# Tuning a nanobody against a cupin domain

The target is a cupin domain-containing protein from Eubacteriales, and the sequence shown may be just one domain of it.

Target sequence: MEKVYRFNQSEKKLVEKILDDDVAMINHMILNQEDALPEHDSNSNVYLIVVRGAISAQLGDNPAKRYEEGSIINIPGKIKMNISNVDSDQAEFFVVKAPSPRLYK

The binder is a nanobody, with this starting sequence: QVQLQESGGGLVQAGGSLRLSCAVSGIIDSNYLMYWYRQAPGKQRELVAIIWSNGAAVYADSAKGRFTISRDNTKNTVYLQMDNLKPEDTAVYYCNADKDDVRYWGQGTQVTVSS

Predicted structure:
């Protein structure tokens, strides 16, 4: 049977884990204008799903690029990511790690 | 305790260059983000650039192509090289470090660009 998860519909900066199971991990992020996340990477393949505003993402050794809402960005595992919101009011996006990070324990 | 100290500001003619420094004490590793902001009189503070611990950087549109953010982790210092300066770059420039979701601000350094 289905499991139902909910994400916060916040007007403020947010970093929340929606689910973390044997299949996948899903995180939900809201970044205010001119703010950034610390550098991170993932052993798992990542899909970034931008649903509001825009993010700048510096991936691996490549220059940072801007990705607007409606973008789904596939990032292979073990690529370092530096994500910021340079110029949008708020950037809202989801981070899907599949397969689950638990696989790499 | 974390302290940030900006330096390198001053008066410069349009077309000139300045290099700002932000010396960081109280963080024993290089594991923090550094922001440069600026605030002109009567305006809101605005982002200039962000640099991550690995040296990756992003720039606001007003800084692209003219400003370069860099860091020397052995000196725990972050720099903002400002080239081809314009009168509209006149502002107080602030560095700001983000360590473990805590923000630390410097006192600011004045940059004045005359025409």

The target's site combines an acid-rich loop, Glu34 to Glu39, with strand residues Ser56, Gln58, Asn82, Ile83 and Ser84. Lys13, Ala64, Lys80 and Val86 contribute from other loops. Numbering is sequential along each chain and follows no antibody scheme.

All structures and mutation effects here are computed, not measured. Each variant is built on and compared with the incumbent, the best design so far.

## 1. Binder position 52

The variant has phenylalanine in place of Trp52. This CDR2 tryptophan lies against target Ala36, Glu39, Asn82, Ile83 and Ser84, and hydrogen-bonds to Asn82 and the Leu37 backbone.

Predicted binding is greatly reduced, and no reliable pose emerges. Phenylalanine is smaller and lacks the ring NH, so it probably loses both packing and polar anchoring.

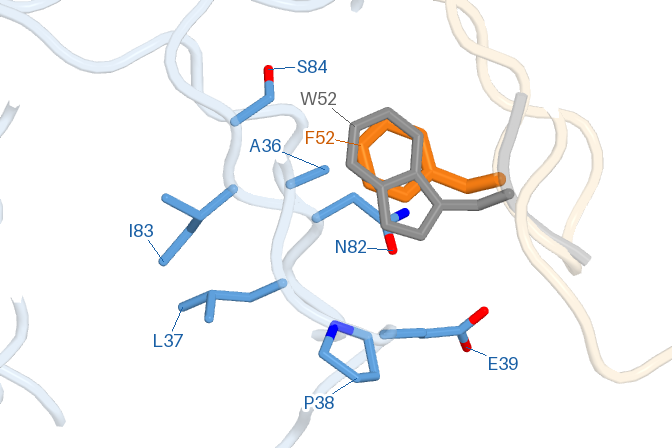
Phenylalanine (orange, new) in place of Trp52 (gray, old), near target residues (blue) including Ala36, Leu37 and Asn82. Here and below, any dashes link polar atoms that lie close in one sampled model; the text follows the consensus of the predictions, so the two can differ.

## 2. Binder position 33

Isoleucine goes in place of Leu33, a CDR1 residue resting on target Ala36.

The variant ranks higher and becomes the incumbent. Ile33 only grazes target Ala36, Leu37 and Pro38, so the contacts do not explain the gain. Branching nearer the backbone may suit the local shape.

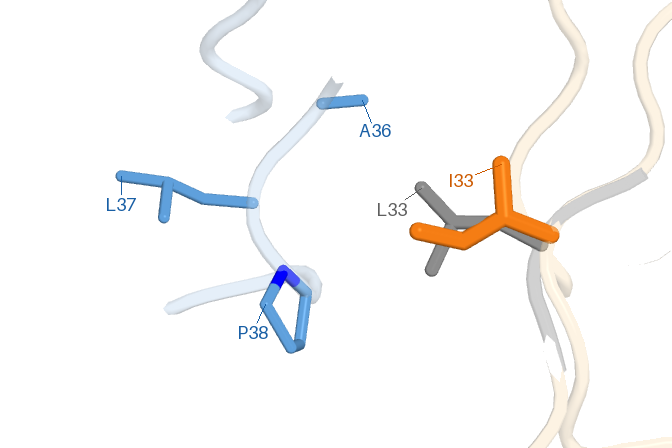
Isoleucine in place of Leu33, beside target Ala36, Leu37 and Pro38.

## 3. Binder positions 35, 59 and 101

This variant has arginine in place of Tyr35, proline in place of Tyr59 and leucine in place of Asp101. Tyr35, in CDR1, packs against and hydrogen-bonds to target Asp35 and Ala36. Tyr59 skims target Val86, and Asp101 skims target Lys13.

The predicted effect is strongly negative, leaving the pose uncertain. Losing Tyr35's ring could matter, as could proline's backbone constraint, but the effects cannot be separated.

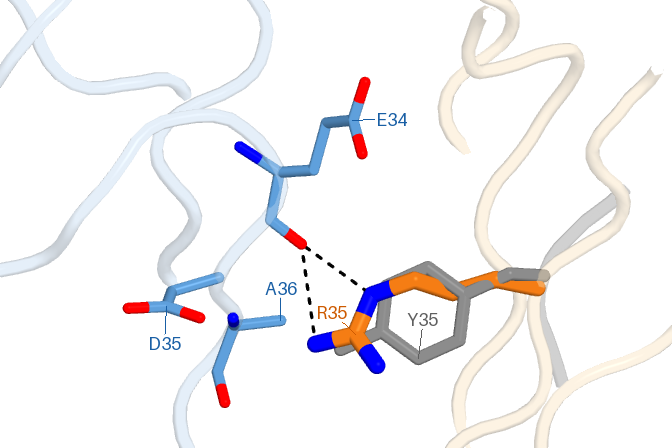
Arginine in place of Tyr35, near target Glu34, Asp35 and Ala36.

## 4. Binder positions 35, 56 and 57

Arginine in place of Tyr35 now accompanies lysine in place of Ala56 and serine in place of Ala57. Tyr35 meets the target's acidic loop. In CDR2, Ala56 sits against target Gln58 and Asn82, while Ala57 brushes Gln58 and Ala64.

This ranks far lower, with no dependable pose. Arg35 is shared with the previous variant, suggesting that positive charge may not substitute for the ring, although Lys56 could also crowd the target.

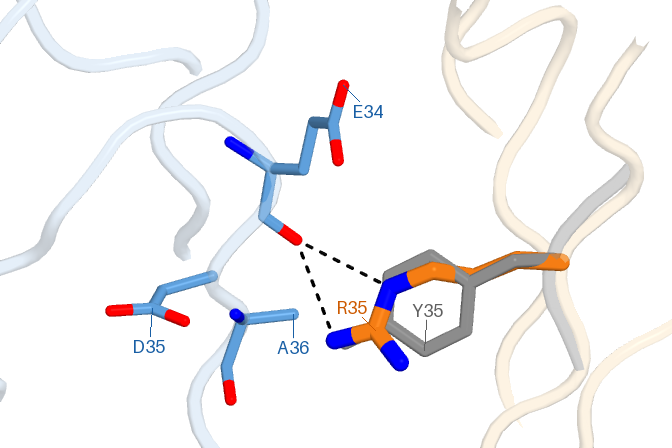
Arginine in place of Tyr35, with target Glu34, Asp35 and Ala36.

## 5. Binder position 56

The mutation is serine in place of Ala56, whose methyl group meets target Gln58 and Asn82.

The variant is predicted to bind more weakly, even though Ser56 hydrogen-bonds to both residues. Those bonds may not repay the cost of stripping water from a hydroxyl and fitting it into a close space.

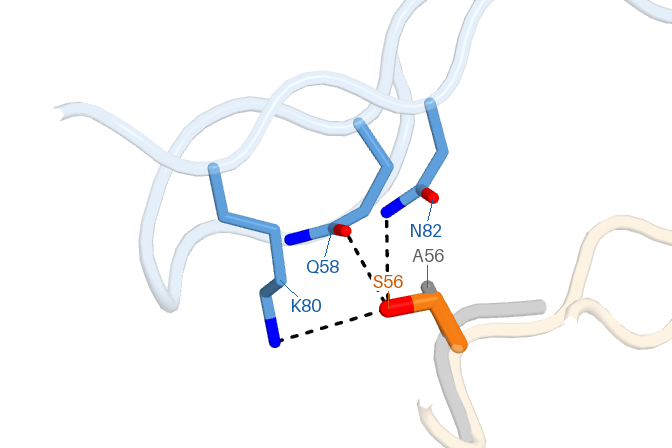
Serine in place of Ala56, near target Gln58, Lys80 and Asn82.

## 6. Binder position 54

Phenylalanine stands in place of Asn54, a CDR2 residue that lies against target Glu39 and hydrogen-bonds to it.

Predicted binding drops sharply, and the placement becomes unreliable. A bulky nonpolar ring is probably a poor replacement for a small amide beside a carboxylate.

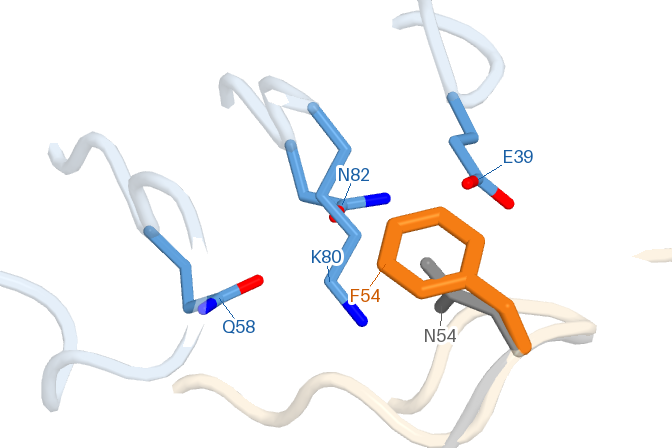
Phenylalanine in place of Asn54, overlaid on the earlier pose with target Glu39, Gln58, Lys80 and Asn82.

## 7. Binder positions 52, 54 and 59

Here CDR2 has isoleucine in place of Trp52, tryptophan in place of Asn54 and valine in place of Tyr59. Trp52 spans the target's loop and strand, Asn54 bonds to target Glu39, and Tyr59 grazes target Val86.

The variant ranks much lower and yields no trustworthy pose. Positions 52 and 54 have each proved sensitive alone, so either mutation might suffice.

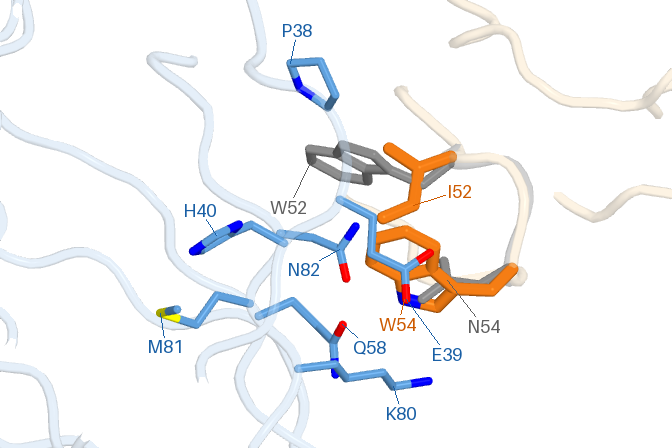
Isoleucine in place of Trp52 and tryptophan in place of Asn54, overlaid on the earlier pose near target Pro38, Glu39 and Asn82.

## 8. Binder positions 52 and 58

Tyrosine in place of Trp52 is paired with threonine in place of Val58. Trp52 bonds to the target's Leu37 backbone, and Val58 rests on target Ala64 and Val86.

The predicted effect is heavily negative, without a clear pose. Tyrosine can donate a hydrogen bond, but probably not from the same spot as tryptophan. Threonine also brings polarity to a nonpolar contact.

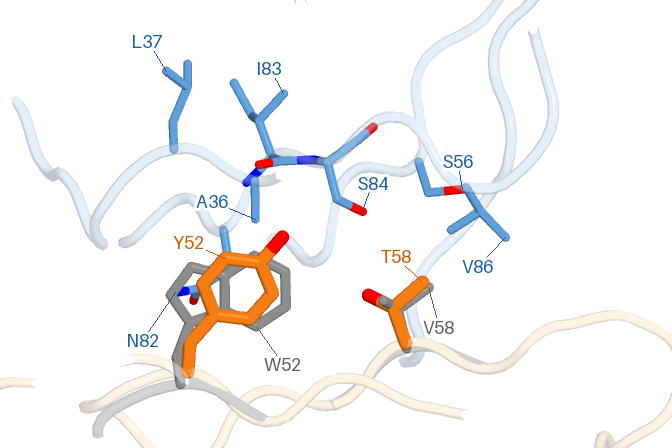
Tyrosine in place of Trp52 and threonine in place of Val58, overlaid on the earlier pose near target Leu37, Asn82 and Val86.

## 9. Binder positions 35 and 54

The variant carries glutamate in place of Tyr35 and glutamine in place of Asn54. The old residues hydrogen-bond to target Asp35 and Glu39, respectively.

It is predicted to bind far more weakly, and its pose is unresolved. Glutamate may be repelled by the acidic loop, while glutamine's extra carbon may misplace the amide.

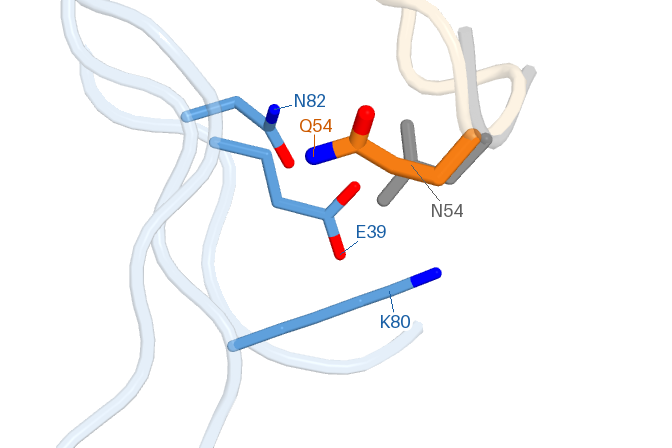
Glutamine in place of Asn54, overlaid on the earlier pose with target Glu39, Lys80 and Asn82.

## 10. Binder positions 52 and 53

Methionine goes in place of Trp52, and alanine in place of Ser53. Trp52 covers target residues in both loop and strand, whereas Ser53 only brushes target Glu39.

Predicted binding is much reduced, with no convincing pose. Flexible methionine probably cannot mimic tryptophan's flat surface or its NH, though losing serine's hydroxyl may contribute.

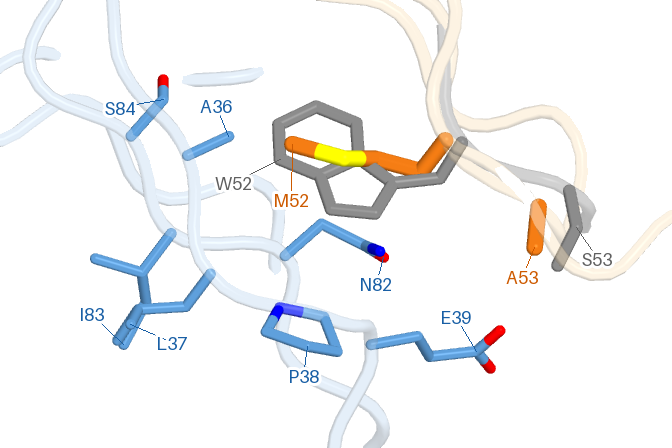
Methionine in place of Trp52 and alanine in place of Ser53, overlaid on the earlier pose near target Leu37, Glu39 and Asn82.

## 11. Binder position 53

This time the mutation is lysine in place of Ser53, which lightly touches target Glu39.

The variant ranks far lower, and no reliable complex emerges. Despite the complementary charge, lysine may be too long here or may disturb the turn between binder Trp52 and Asn54.

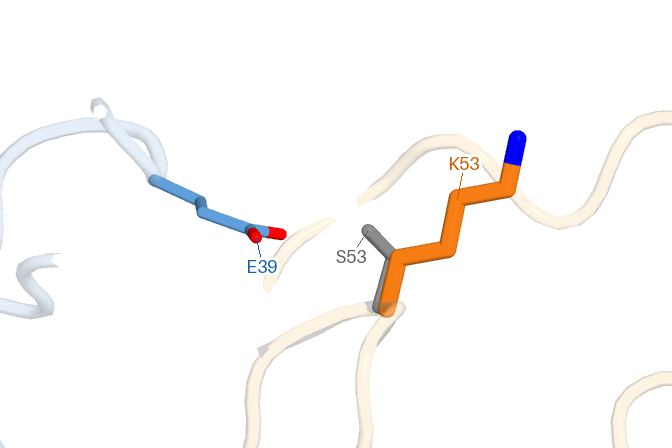
Lysine in place of Ser53, overlaid on the earlier pose with target Glu39.

## 12. Binder positions 28 and 98

Threonine in place of Ile28 comes with leucine in place of Asp98. Ile28, in CDR1, has no lasting target contact. Asp98, in CDR3, sits near the like-charged target Asp35.

Predicted binding is improved, and both mutations enter the incumbent. Thr28 has no steady contact either, and Leu98 grazes target Ala36. Relief of charge repulsion is a plausible reason, although neither mutation is tested alone.

Other bonds shift too. Binder Tyr35 trades its bond to target Asp35 for one to the Glu34 backbone. Binder Tyr37 switches from that residue's backbone to its side chain, and binder Leu47 loses its bond to it. Binder Asn54 gains a bond to target Asn82.

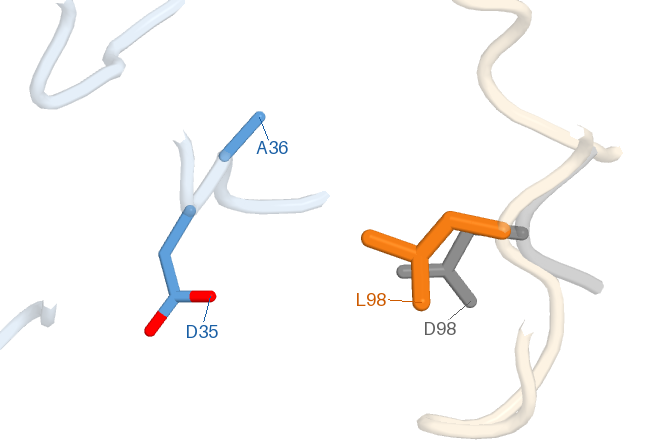
Leucine in place of Asp98, near target Asp35 and Ala36.

## 13. Binder positions 33 and 54

The variant has methionine in place of Ile33 and tyrosine in place of Asn54. Ile33 rests on target Ala36, and Asn54 hydrogen-bonds to target Glu39 and Asn82.

The predicted effect is strongly negative, and the pose is in doubt. This fits the earlier result with phenylalanine at 54, but methionine's share is unknown.

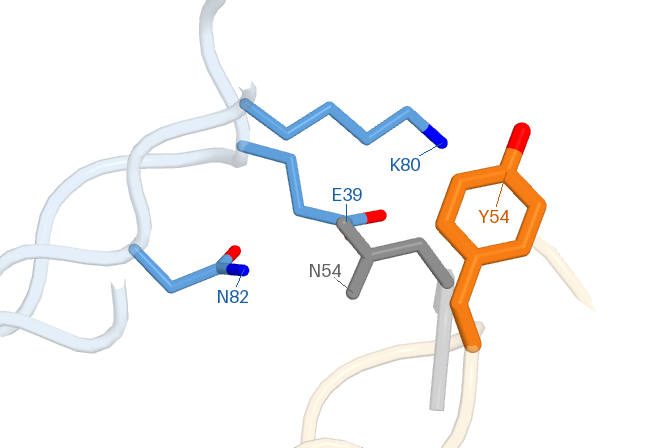
Tyrosine in place of Asn54, near target Glu39, Lys80 and Asn82.

## 14. Binder positions 30, 56 and 57

The mutations are asparagine in place of Ser30, glycine in place of Ala56 and threonine in place of Ala57. Ser30, in CDR1, has no steady target contact. Ala56 meets target Gln58 and Asn82, and Ala57 skims target Ala64.

The variant ranks higher and takes over as incumbent. Asn30 makes no lasting contact, Gly56 brushes target Gln58, Lys80 and Asn82, and Thr57 brushes Gln58 and Ala64. Binder Asn54 gains a backbone hydrogen bond to target Lys80, and binder Val58 packs against target Ala64. Glycine may let CDR2 settle closer, though its effect is not isolated.

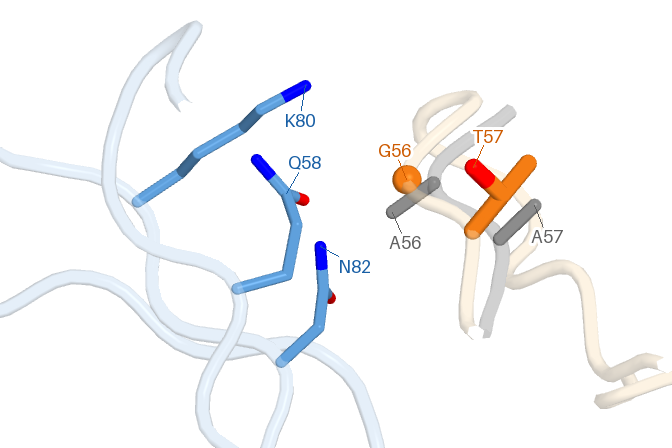
Glycine in place of Ala56 and threonine in place of Ala57, near target Gln58, Lys80 and Asn82.

## 15. Binder positions 35, 54 and 56

This variant combines aspartate in place of Tyr35, leucine in place of Asn54 and asparagine in place of Gly56. Tyr35 bonds to the backbone of target Glu34 and Ala36. Asn54 bonds to target Lys80 and Asn82, which Gly56 also grazes.

Predicted binding falls steeply, with no settled pose. Added negative charge, a lost amide and crowding at 56 are all possible causes.

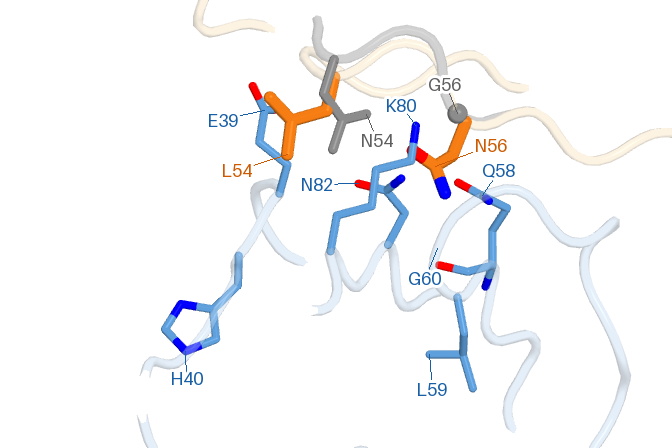
Leucine in place of Asn54 and asparagine in place of Gly56, overlaid on the earlier pose near target Glu39, Gln58, Lys80 and Asn82.

## 16. Binder positions 35 and 98

Lysine goes in place of Tyr35, and phenylalanine in place of Leu98. Tyr35 lies against target Glu34 and bonds to the loop's backbone, while Leu98 skims target Ala36.

The variant is predicted to bind more weakly. Lys35 keeps the bond to the target's Glu34 backbone but loses the packing and the Ala36 bond. Phe98 touches as lightly as leucine did. Binder Tyr37 and Arg103 lose their bonds to target Glu34, although binder Leu47 regains its own, and Arg103 nears the like-charged target Lys13. Losing tyrosine is the likelier cause, but it is not isolated.

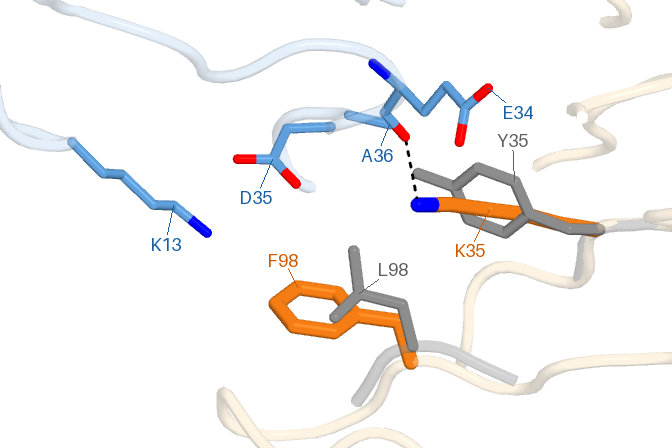
Lysine in place of Tyr35 and phenylalanine in place of Leu98, with target Lys13, Glu34, Asp35 and Ala36.

## 17. Binder position 30

Serine returns in place of Asn30, which has no steady target contact.

Predicted binding is essentially unchanged, so the incumbent keeps Asn30. Serine makes no lasting contact either. The gain in variant 14 therefore probably comes from position 56, position 57 or both.

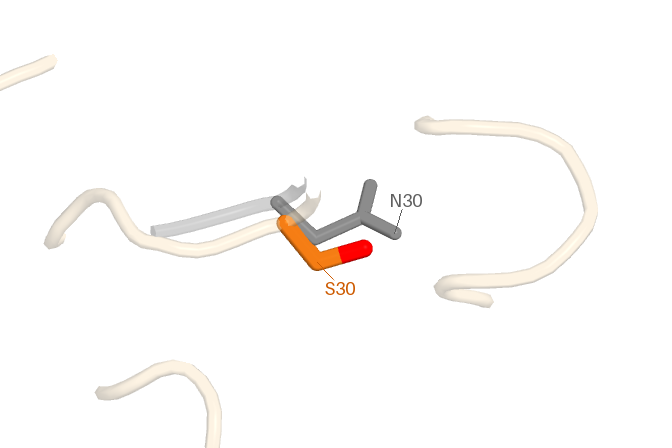
Serine in place of Asn30, with no target residue close enough to draw.

## 18. Binder position 33

The variant has serine in place of Ile33, which sits against target Ala36.

It ranks far lower and lacks a credible pose. Small, polar serine probably leaves unfilled a space that both leucine and isoleucine can occupy.

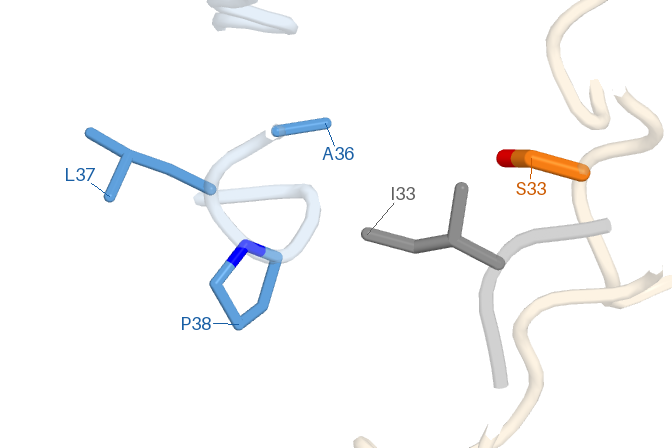
Serine in place of Ile33, near target Ala36, Leu37 and Pro38.

## The resulting design

Variant 14 is the best overall, carrying the new residues Thr28, Asn30, Ile33, Gly56, Thr57 and Leu98. It ranks far higher than the start, although its predicted interface is only moderately confident.

Final sequence: QVQLQESGGGLVQAGGSLRLSCAVSGITDNNYIMYWYRQAPGKQRELVAIIWSNGGTVYADSAKGRFTISRDNTKNTVYLQMDNLKPEDTAVYYCNALKDDVRYWGQGTQVTVSS

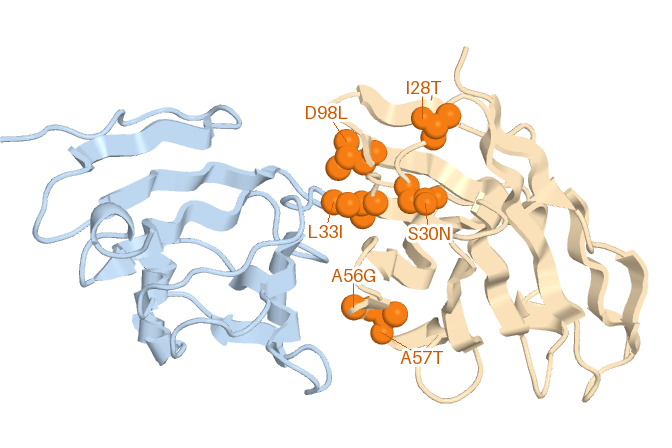
The whole final complex, with the target pale blue, the binder pale orange and side chains that differ from the start as orange spheres.

## What this target wants from a binder

The predictions favor a CDR2 built around Trp52, which spans the target's loop and strand and bonds to its Leu37 backbone. Beside it, small polar side chains fit: Ser53 bonds to target Glu39, and Asn54 links Glu39, Lys80 and Asn82. Glycine at 56 with threonine at 57 is favored as a pair, with Val58 resting on target Ala64.

Along the target's acidic loop, the predictions favor nonpolar Ile33 against Ala36, binder Tyr35 bonding to the backbone, and framework Tyr37 and Leu47 against Glu34. In CDR3, uncharged leucine appears preferable to aspartate at 98. Binder Asp101 and Arg103 form salt bridges with target Lys13 and Asp35, respectively, though neither is tested alone.

The predictions argue against replacing Trp52, adding bulk at 53 or 54, and putting serine at 33 or 56. Every variant with a charge at binder position 35 also ranks lower, though always alongside other mutations. On this surface, an opposite charge or an extra hydrogen bond does not appear to make up for a poor fit.